# Editing a nanobody against a DUF1499 protein

The target is a DUF1499 domain-containing protein from Minwuia, possibly a single domain of it.

Target sequence: MIDFATFELNRKPNQFLLAPDGLCQNATPHERAPSFDLPADMLINRFRTVALAEPRVRVLEDERRRGQMVFVQKSKVFRFPDHVDVLAIEMPEGRSTIAVYSRSRLGYRDFGVNRRRVHDWLAKLEN

Starting nanobody (VHH), numbered sequentially: QVQLQESGGGLVQAGGSLRLSCAASGNTFSRLSFGWYRQAPGKEREFVAGITYGGMIFYADSVKGRFTISRDNAKNTVYLQMNSLKPEDTAVYYCAVTRGFNVWRASYYDYWGQGTQVTVSS

Predicted complex (target, then binder):
Amino acid sequence: MIDFATFELNRKPNQFLLAPDGLCQNATPHERAPSFDLPADMLINRFRTVALAEPRVRVLEDERRRGQMVFVQKSKVFRFPDHVDVLAIEMPEGRSTIAVYSRSRLGYRDFGVNRRRVHDWLAKLEN
Amino acid sequence: QVQLQESGGGLVQAGGSLRLSCAASGNTFSRLSFGWYRQAPGKEREFVAGITYGGMIFYADSVKGRFTISRDNAKNTVYLQMNSLKPEDTAVYYCAVTRGFNVWRASYYDYWGQGTQVTVSS
């Protein structure tokens, strides 16, 4: 489980970080996170449901009381692992935001897989 | 295991200022998020301000522009600067800590201080 406040991105083009402003002190997000019109505990549970509906995904770590989880998705043929860390953050008026870090554990290039995964999974959170 | 001690409370006239301190003992202060809560007689404990260990800051609408939360990791201390105090700010003020990034609700917090009384006279 990464620490979103202190972790550093590697220099390989095999990762994607989406996060709200002010969260990541030692990493520059590739994309700014949206906000959601639901509480953070509902958001993280919905993210878990979306992730587990994807093929070859399982939970690696579950710290939902603190708003954080880790998933792994393995590729179909070679079963190469990609890790997905998610953090749900409470905002005022029952709203929330999110940080998602998706990265390949093997290889140098991901051919856009991690960026596409984050976009696809976030789109499914919105119904 | 974290112990919290609030200080800086007292009696002040409306329009005045106070600075609360929350001294934390224990390990890993820089990896903790902090919240200030308050409880007036006959009311539930309510969120005032929060600061994550990543540096995100949150305020209740009732205190925005008047209160400022800050932290000093070298002194293991969190502060609440309270300006333009009003009688409705009268309460016991509590400091609390969590290892997470969610500071908005009391259920997120693992450890609480004993509280310090703030009384604002009209």
């Amino acid at each position: 489980m990464i620490d979103f406040a202190t972790f550093e991105l590697n220099r390989k083009p095999n990762q994607f970080l989406l996060a709200p402003d002010g969260l990541c002190q030692n990493a520059t997000p590739h994309e700014r996170a949206p906000s959601f019109d639901l509480p953070a505990d509902m958001l993280i549970n919905r993210f878990r449901t979306v992730a587990l509906a994807e093929p070859r995904v399982r939970v690696l770590e579950d710290e939902r009381r603190r708003g954080q989880m880790v998933f792994v998705q393995k590729s179909k043929v070679f079963r190469f692992p990609d890790h997905v860390d998610v953090l749900a953050i409470e905002m005022p008026e029952g709203r929330s935001t999110i940080a998602v870090y998706s990265r390949s554990r093997l290889g140098y290039r991901d051919f856009g897989v991690n960026r596409r995964r984050v976009h696809d999974w976030l789109a499914k959170l919105e119904n | 295991q974290v112990q919290l001690q609030e200080s800086g409370g007292g009696l002040v006239q409306a329009g005045g200022s106070l600075r609360l301190s929350c001294a934390a003992s224990g390990n890993t202060f820089s990896r903790l998020s902090f919240g200030w809560y308050r409880q007036a007689p006959g009311k539930e404990r309510e969120f005032v301000a929060g600061i994550t260990y990543g540096g995100m800051i949150f305020y209740a609408d009732s205190v925005k522009g008047r209160f400022t939360i800050s932290r000093d990791n070298a002194k293991n201390t969190v502060y609440l600067q309270m300006n333009s105090l009003k009688p409705e700010d009268t309460a016991v003020y509590y400091c609390a800590v969590t290892r997470g990034f969610n500071v908005w609700r009391a259920s997120y917090y693992d450890y609480w201080g004993q509280g310090t009384q703030v009384t604002v006279s009209s």

Every structure and binding outcome here comes from computation, not experiment.

## Round 1: F101G+Y109R

In the binder's CDR3, Phe101 rests against target Ala5, Leu23 and Leu87, while Tyr109 has no consistent partner. Introduced into the starting design, F101G+Y109R produces a predicted loss in binding.

The model cannot place this variant reliably. Removing the ring from a hydrophobic patch is a plausible cause, but the two edits cannot be separated. Both are dropped.

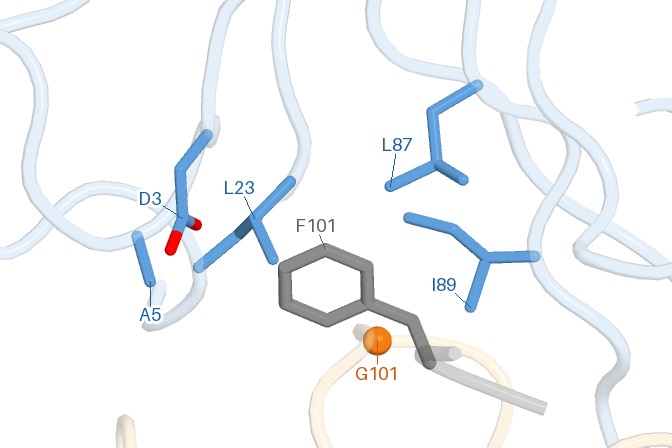
F101G near target Ala5, Leu23 and Leu87, with the old side chain gray, the new one orange and target residues blue. Here and below, any dashes link polar atoms that lie close in one sampled model; the text follows the consensus of the predictions, so the two can differ.

## Round 2: G100E

Here G100E is examined, at a CDR3 glycine that grazes target Arg66. Predicted binding is diminished by it.

No dependable complex emerges, despite the apparent charge match. The loop may need glycine's small size or backbone freedom, and Gly100 stays.

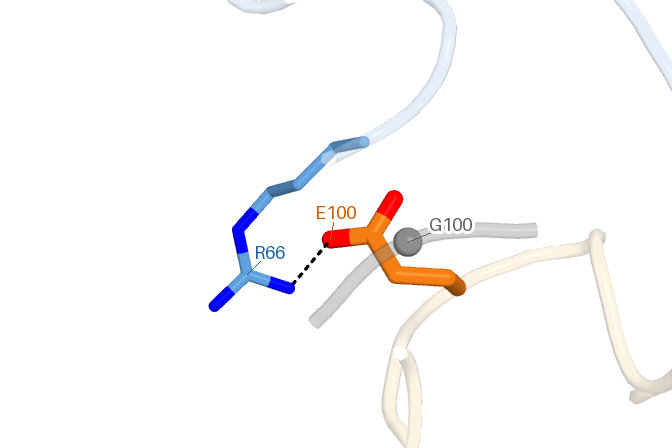
G100E beside target Arg66.

## Round 3: G54S

Binder Gly54, in CDR2, hydrogen-bonds through its backbone to target Gln25. Our model estimates that G54S boosts binding.

Serine keeps that bond and adds contact with target Ala5 and Leu23, probably filling a small gap between these loop residues. The variant becomes the running best.

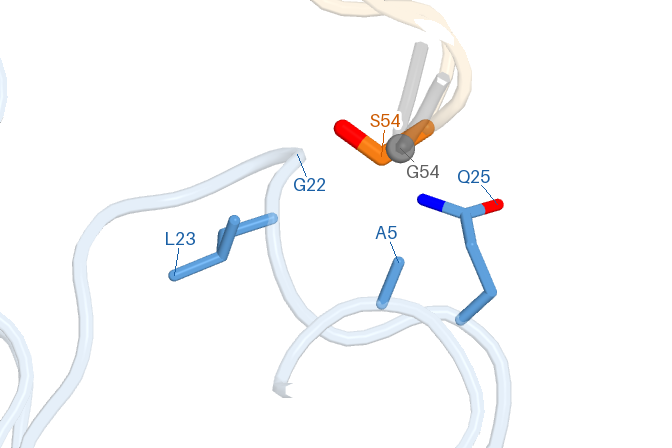
G54S among target Ala5, Gly22, Leu23 and Gln25.

## Round 4: S54H

Binder Ser54 now lies against target Ala5 and Leu23, its backbone bonded to Gln25. The S54H variant is expected to lose much affinity.

Its placement on the target is uncertain. An imidazole ring is probably too bulky for a space that suits serine, so Ser54 remains.

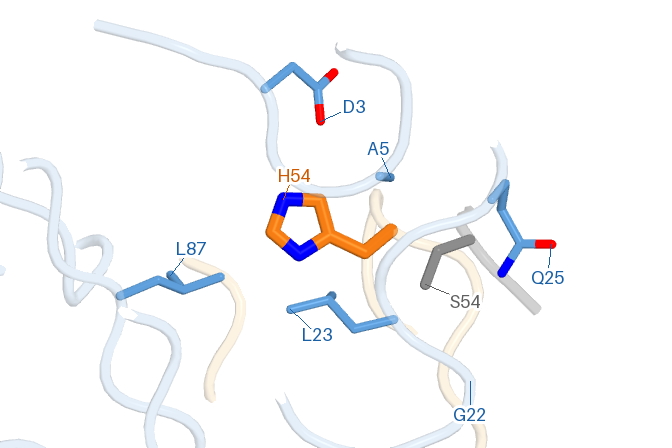
S54H near target Ala5, Leu23 and Gln25.

## Round 5: Y53S

CDR2's Tyr53 hydrogen-bonds to target Asp3 and leans on both Asp3 and Ala5. Once Y53S is in the sequence, predicted affinity is higher.

Ser53 only brushes Ala5, and the gains appear elsewhere. Binder Arg105 and Asp110 form salt bridges with target Asp41 and Arg65, and the backbone of binder Ser107 bonds to Arg65. Framework Asp61 also moves clear of the like-charged target Glu93. Removing the ring may let the nanobody seat better. Y53S joins the running best.

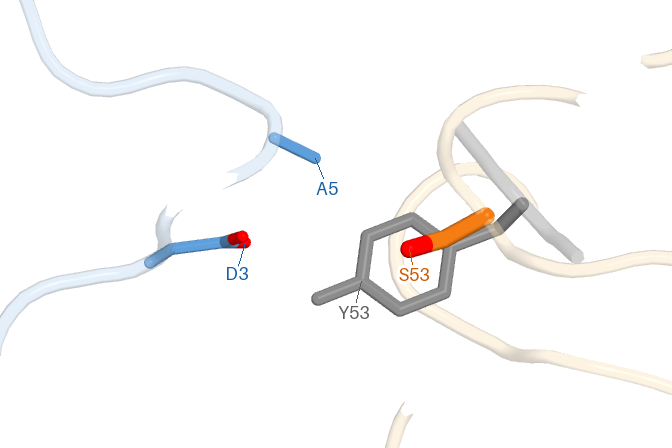
Y53S beside target Asp3 and Ala5.

## Round 6: T98S+Y108A

In CDR3, Thr98 lightly touches target Arg66, and Tyr108 hydrogen-bonds to target Glu90. Introduced into the running best, T98S+Y108A produces a large predicted loss in binding.

The model finds no convincing arrangement. Alanine cannot replace the tyrosine's bond, but Thr98 may also support the loop, so the cause stays open. Neither edit is kept.

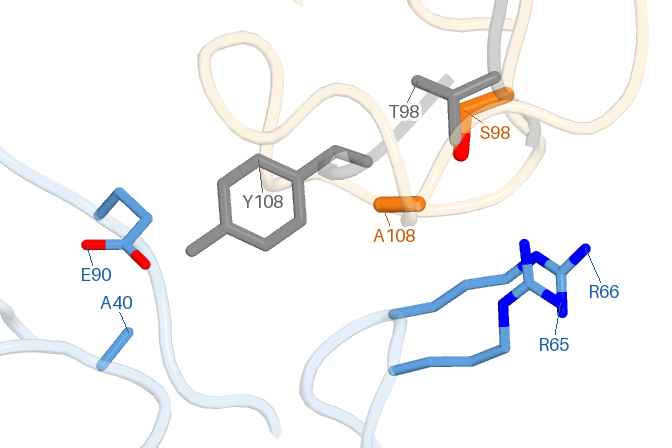
T98S+Y108A near target Arg65, Arg66 and Glu90.

## Round 7: N102D

Here N102D is examined. CDR3's Asn102 hydrogen-bonds to the target backbone at Ala88 and Glu90 and lies against Ile89, all in a strand. Computed binding is sharply diminished by the edit.

The complex is no longer well defined. Asparagine's amide both donates and accepts hydrogen bonds, whereas aspartate loses the donor and brings negative charge near Glu90. Either could explain the result. Asn102 stays.

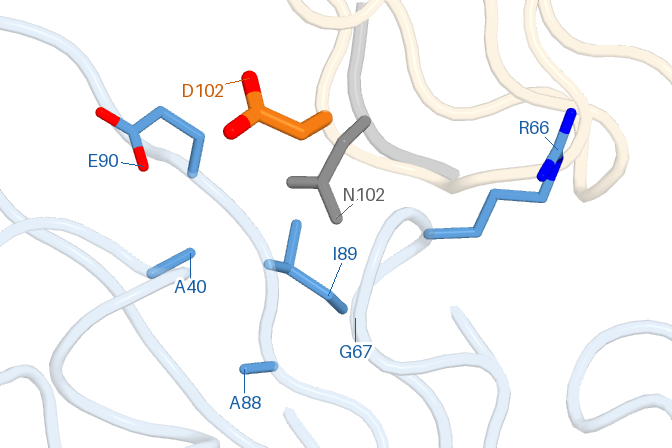
N102D beside target Ala88, Ile89 and Glu90.

## Round 8: F101Y

Binder Phe101 covers target Ala5, Leu23 and Leu87. Our model estimates that F101Y diminishes binding.

Tyrosine keeps those contacts and adds hydrogen bonds to target Asp3 and the Ala5 backbone. However, binder Ser54 loses its bond to Gln25, and binder Met56 leaves Leu23. Accommodating the hydroxyl seems to displace CDR2, costing more than the new bonds return. The edit is dropped.

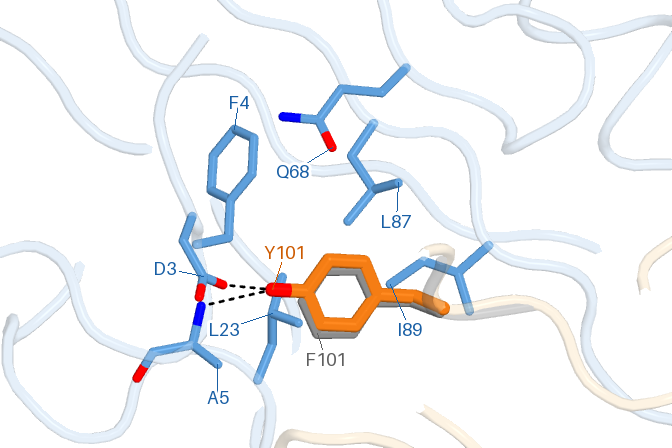
F101Y among target Asp3, Ala5, Leu23 and Leu87.

## Round 9: D110I

CDR3's Asp110 forms salt bridges with target Arg65 and Arg66, both helical. The D110I variant is predicted to lose much affinity.

Isoleucine finds no lasting partner. Binder Ser107 also loses its bond to Arg65, and binder Phe58 its contact with target Met91. The carboxylate likely anchors this side of the interface, and it is retained.

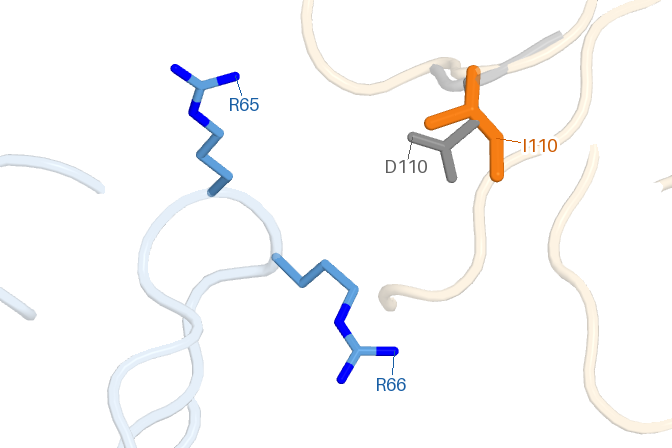
D110I near target Arg65 and Arg66.

## Round 10: F101L

The next edit puts leucine in place of binder Phe101, which meets target Ala5, Leu23 and Leu87. With F101L in the sequence, expected affinity is lower.

Leucine reaches Ala5 and Leu87 but misses Leu23. Binder Asn102 gains a bond to the target's Arg66 backbone, while binder Phe58 loses Met91. Taken with tyrosine's result, this suggests the patch prefers a full, nonpolar ring. Phe101 stays.

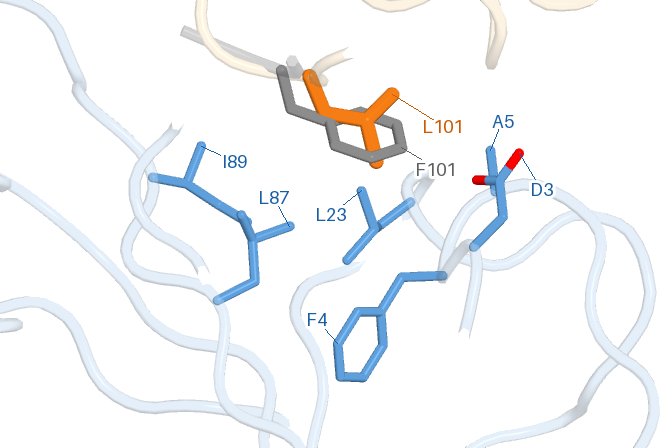
F101L among target Ala5, Leu23 and Leu87.

## Round 11: R105K

CDR3's Arg105 pairs with target Asp41, in a helix, and Glu90, in a strand. Introduced into the running best, R105K produces a loss in modelled binding.

Lysine bridges only to Glu90, and binder Ser54 loses its bond to Gln25. Charge alone seems insufficient, as arginine's broad guanidinium can span both acids. The edit is discarded.

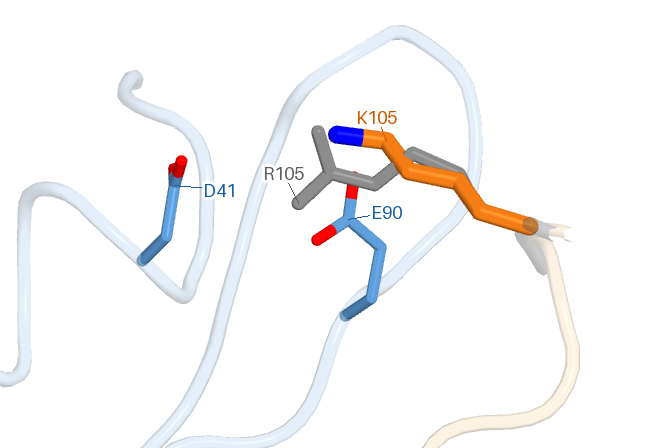
R105K with target Asp41 and Glu90.

## Round 12: R105H

Here R105H is examined, at the same binder arginine linking target Asp41 and Glu90. Predicted binding is diminished by it.

Histidine offers only a hydrogen bond to Glu90. Shorter and mostly uncharged, it probably cannot hold both carboxylates. Arg105 remains.

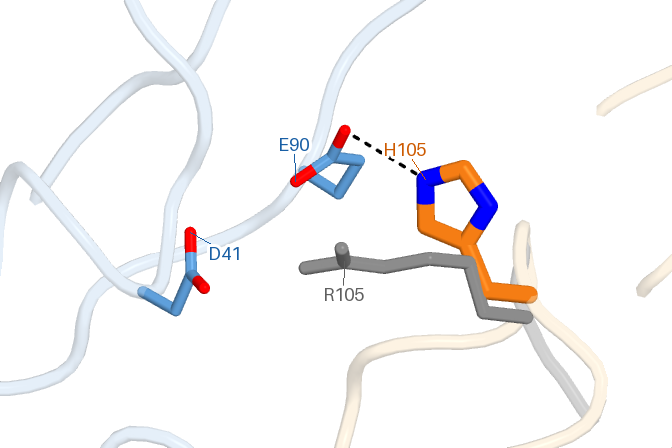
R105H with target Asp41 and Glu90.

## Round 13: R31K+S54D

CDR1's Arg31 has no regular contact with the target. Binder Ser54 touches Ala5 and Leu23, and in the running best it bonds to the Gly22 backbone as well as to Gln25. Our model estimates that R31K+S54D greatly diminishes binding.

No trustworthy pose results. A carboxylate would plausibly sit badly beside nonpolar side chains and a backbone carbonyl, though R31K may contribute. Both edits are dropped.

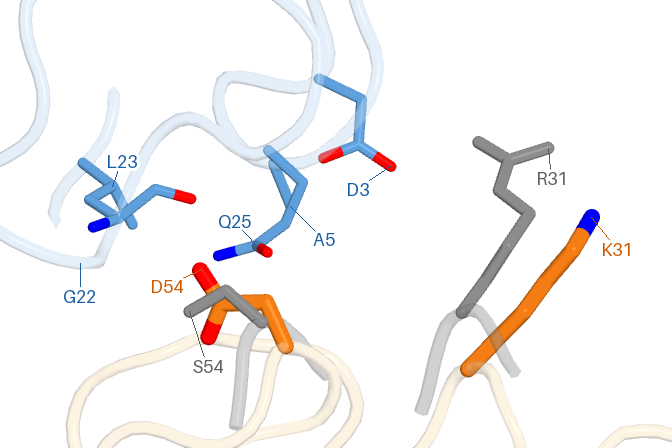
R31K+S54D with target Ala5, Gly22, Leu23 and Gln25.

## Round 14: S54G

This edit restores the original glycine, now next to Ser53, in place of the binder serine that engages target Ala5, Gly22, Leu23 and Gln25. The S54G variant is expected to lose much affinity.

Only the backbone bond to Gln25 survives there. Farther off, binder Arg105 loses Asp41 and binder Ser107 loses Arg65. The small hydroxyl side chain appears to help position the whole binder, and it stays.

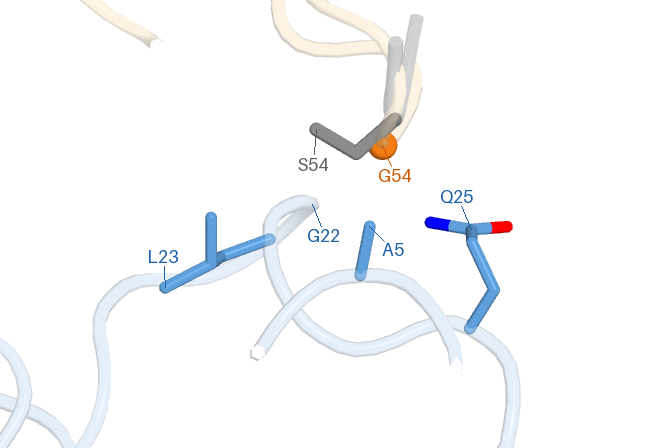
S54G among target Ala5, Gly22, Leu23 and Gln25.

## Round 15: Y109F

CDR3's Tyr109 makes only glancing contact with target Arg65. Once Y109F is in the sequence, predicted affinity is about the same.

Phe109 bonds to Arg65 through its backbone, which needs no particular side chain. The tyrosine hydroxyl seems dispensable, and the running best stands.

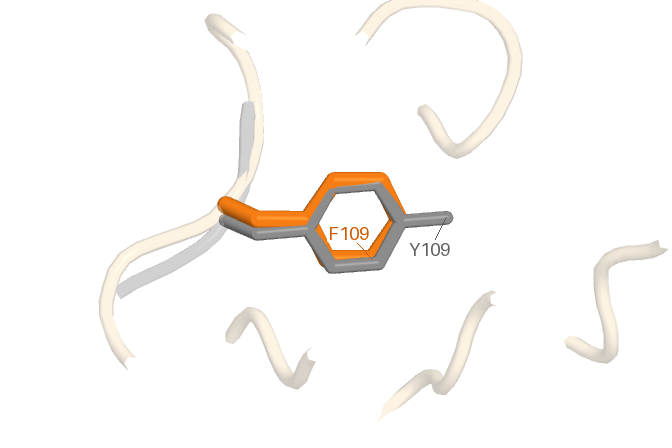
Y109F, with no target residue close enough to be drawn.

## Round 16: R105Y

Binder Arg105 holds salt bridges to target Asp41 and Glu90. Introduced into the running best, R105Y produces a large predicted loss in binding.

The model cannot settle on a binding mode. Tyrosine is bulky and neutral, and like lysine and histidine it presumably cannot satisfy both acids. Arginine is kept.

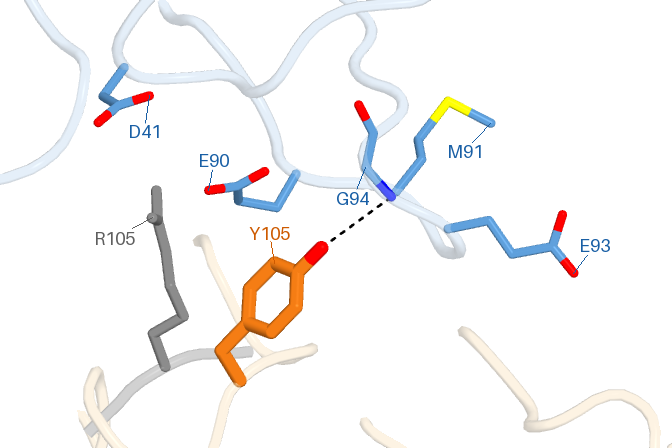
R105Y near target Asp41, Glu90 and Met91.

## Round 17: W104T+Y109F

Here W104T+Y109F is examined. CDR3's Trp104 lies along target Glu90, Met91 and Pro92 and bonds to the Glu90 backbone, while binder Tyr109 skims Arg65. Predicted binding is enhanced by the pair.

Thr104 touches only Pro92, and Phe109 has no stable contact. Binder Met56 and Phe101 both gain contact with target Ile89. Against that, binder Ser107 and Asp110 lose their links to Arg65, and binder Asp61 again approaches Glu93.

Since Y109F alone changes little, W104T probably drives the gain, although it is not tested by itself. A smaller residue may let its neighbors close in on Ile89, but these mixed changes explain the result only partly. Both edits are carried forward.

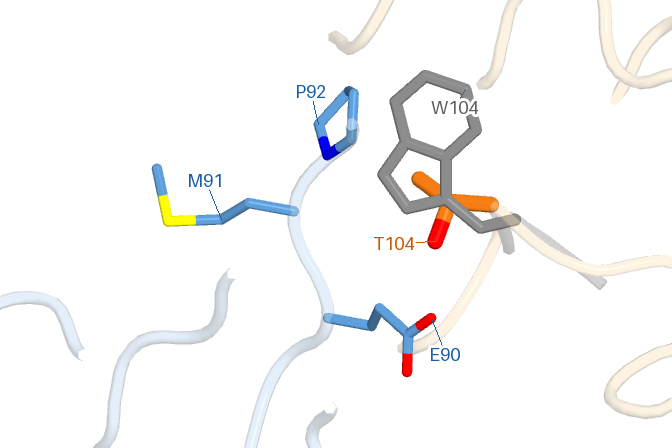
W104T beside target Glu90, Met91 and Pro92.

## The best design

The overall best carries Y53S+G54S+W104T+Y109F. It is predicted to bind far better than the starting nanobody, with a confidently modelled interface.

Final sequence: QVQLQESGGGLVQAGGSLRLSCAASGNTFSRLSFGWYRQAPGKEREFVAGITSSGMIFYADSVKGRFTISRDNAKNTVYLQMNSLKPEDTAVYYCAVTRGFNVTRASYFDYWGQGTQVTVSS

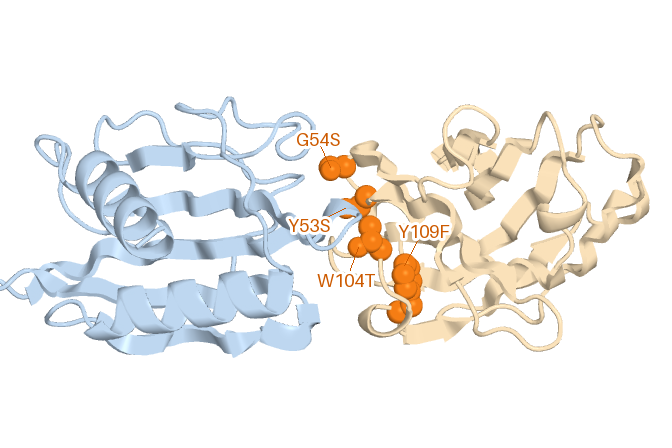
The final complex, with the target pale blue, the binder pale orange and side chains that differ from the start as orange spheres.

## What this target wants

The predictions favor a nonpolar center supported by precise polar contacts. Binder position 101 suits phenylalanine, covering target Ala5, Leu23, Leu87 and Ile89. Met56 and Phe58, neither of them varied, extend the nonpolar contact from Leu23 to Met91 and Pro92. Position 102 suits asparagine, whose amide bonds to the target backbone at Arg66, Ala88 and Glu90. Position 54 suits serine, small enough to fit against the Gly22 to Gln25 loop.

Among the charges, the predictions favor arginine at binder position 105, spanning target Asp41 and Glu90, and aspartate at 110, facing Arg66. Tyr108 also bonds to Glu90 and looks worth keeping, though it is changed only as part of a pair.

Large aromatics appear unnecessary at binder position 53 and probably at 104, where serine and threonine fare better, while 109 accepts tyrosine or phenylalanine. The predictions argue against bulk or glycine at 54, acids at 100 and 102, tyrosine or leucine at 101, and losing the arginine at 105 or the negative charge at 110. Extra hydrogen bonds are not favored when they come at the expense of neighboring contacts.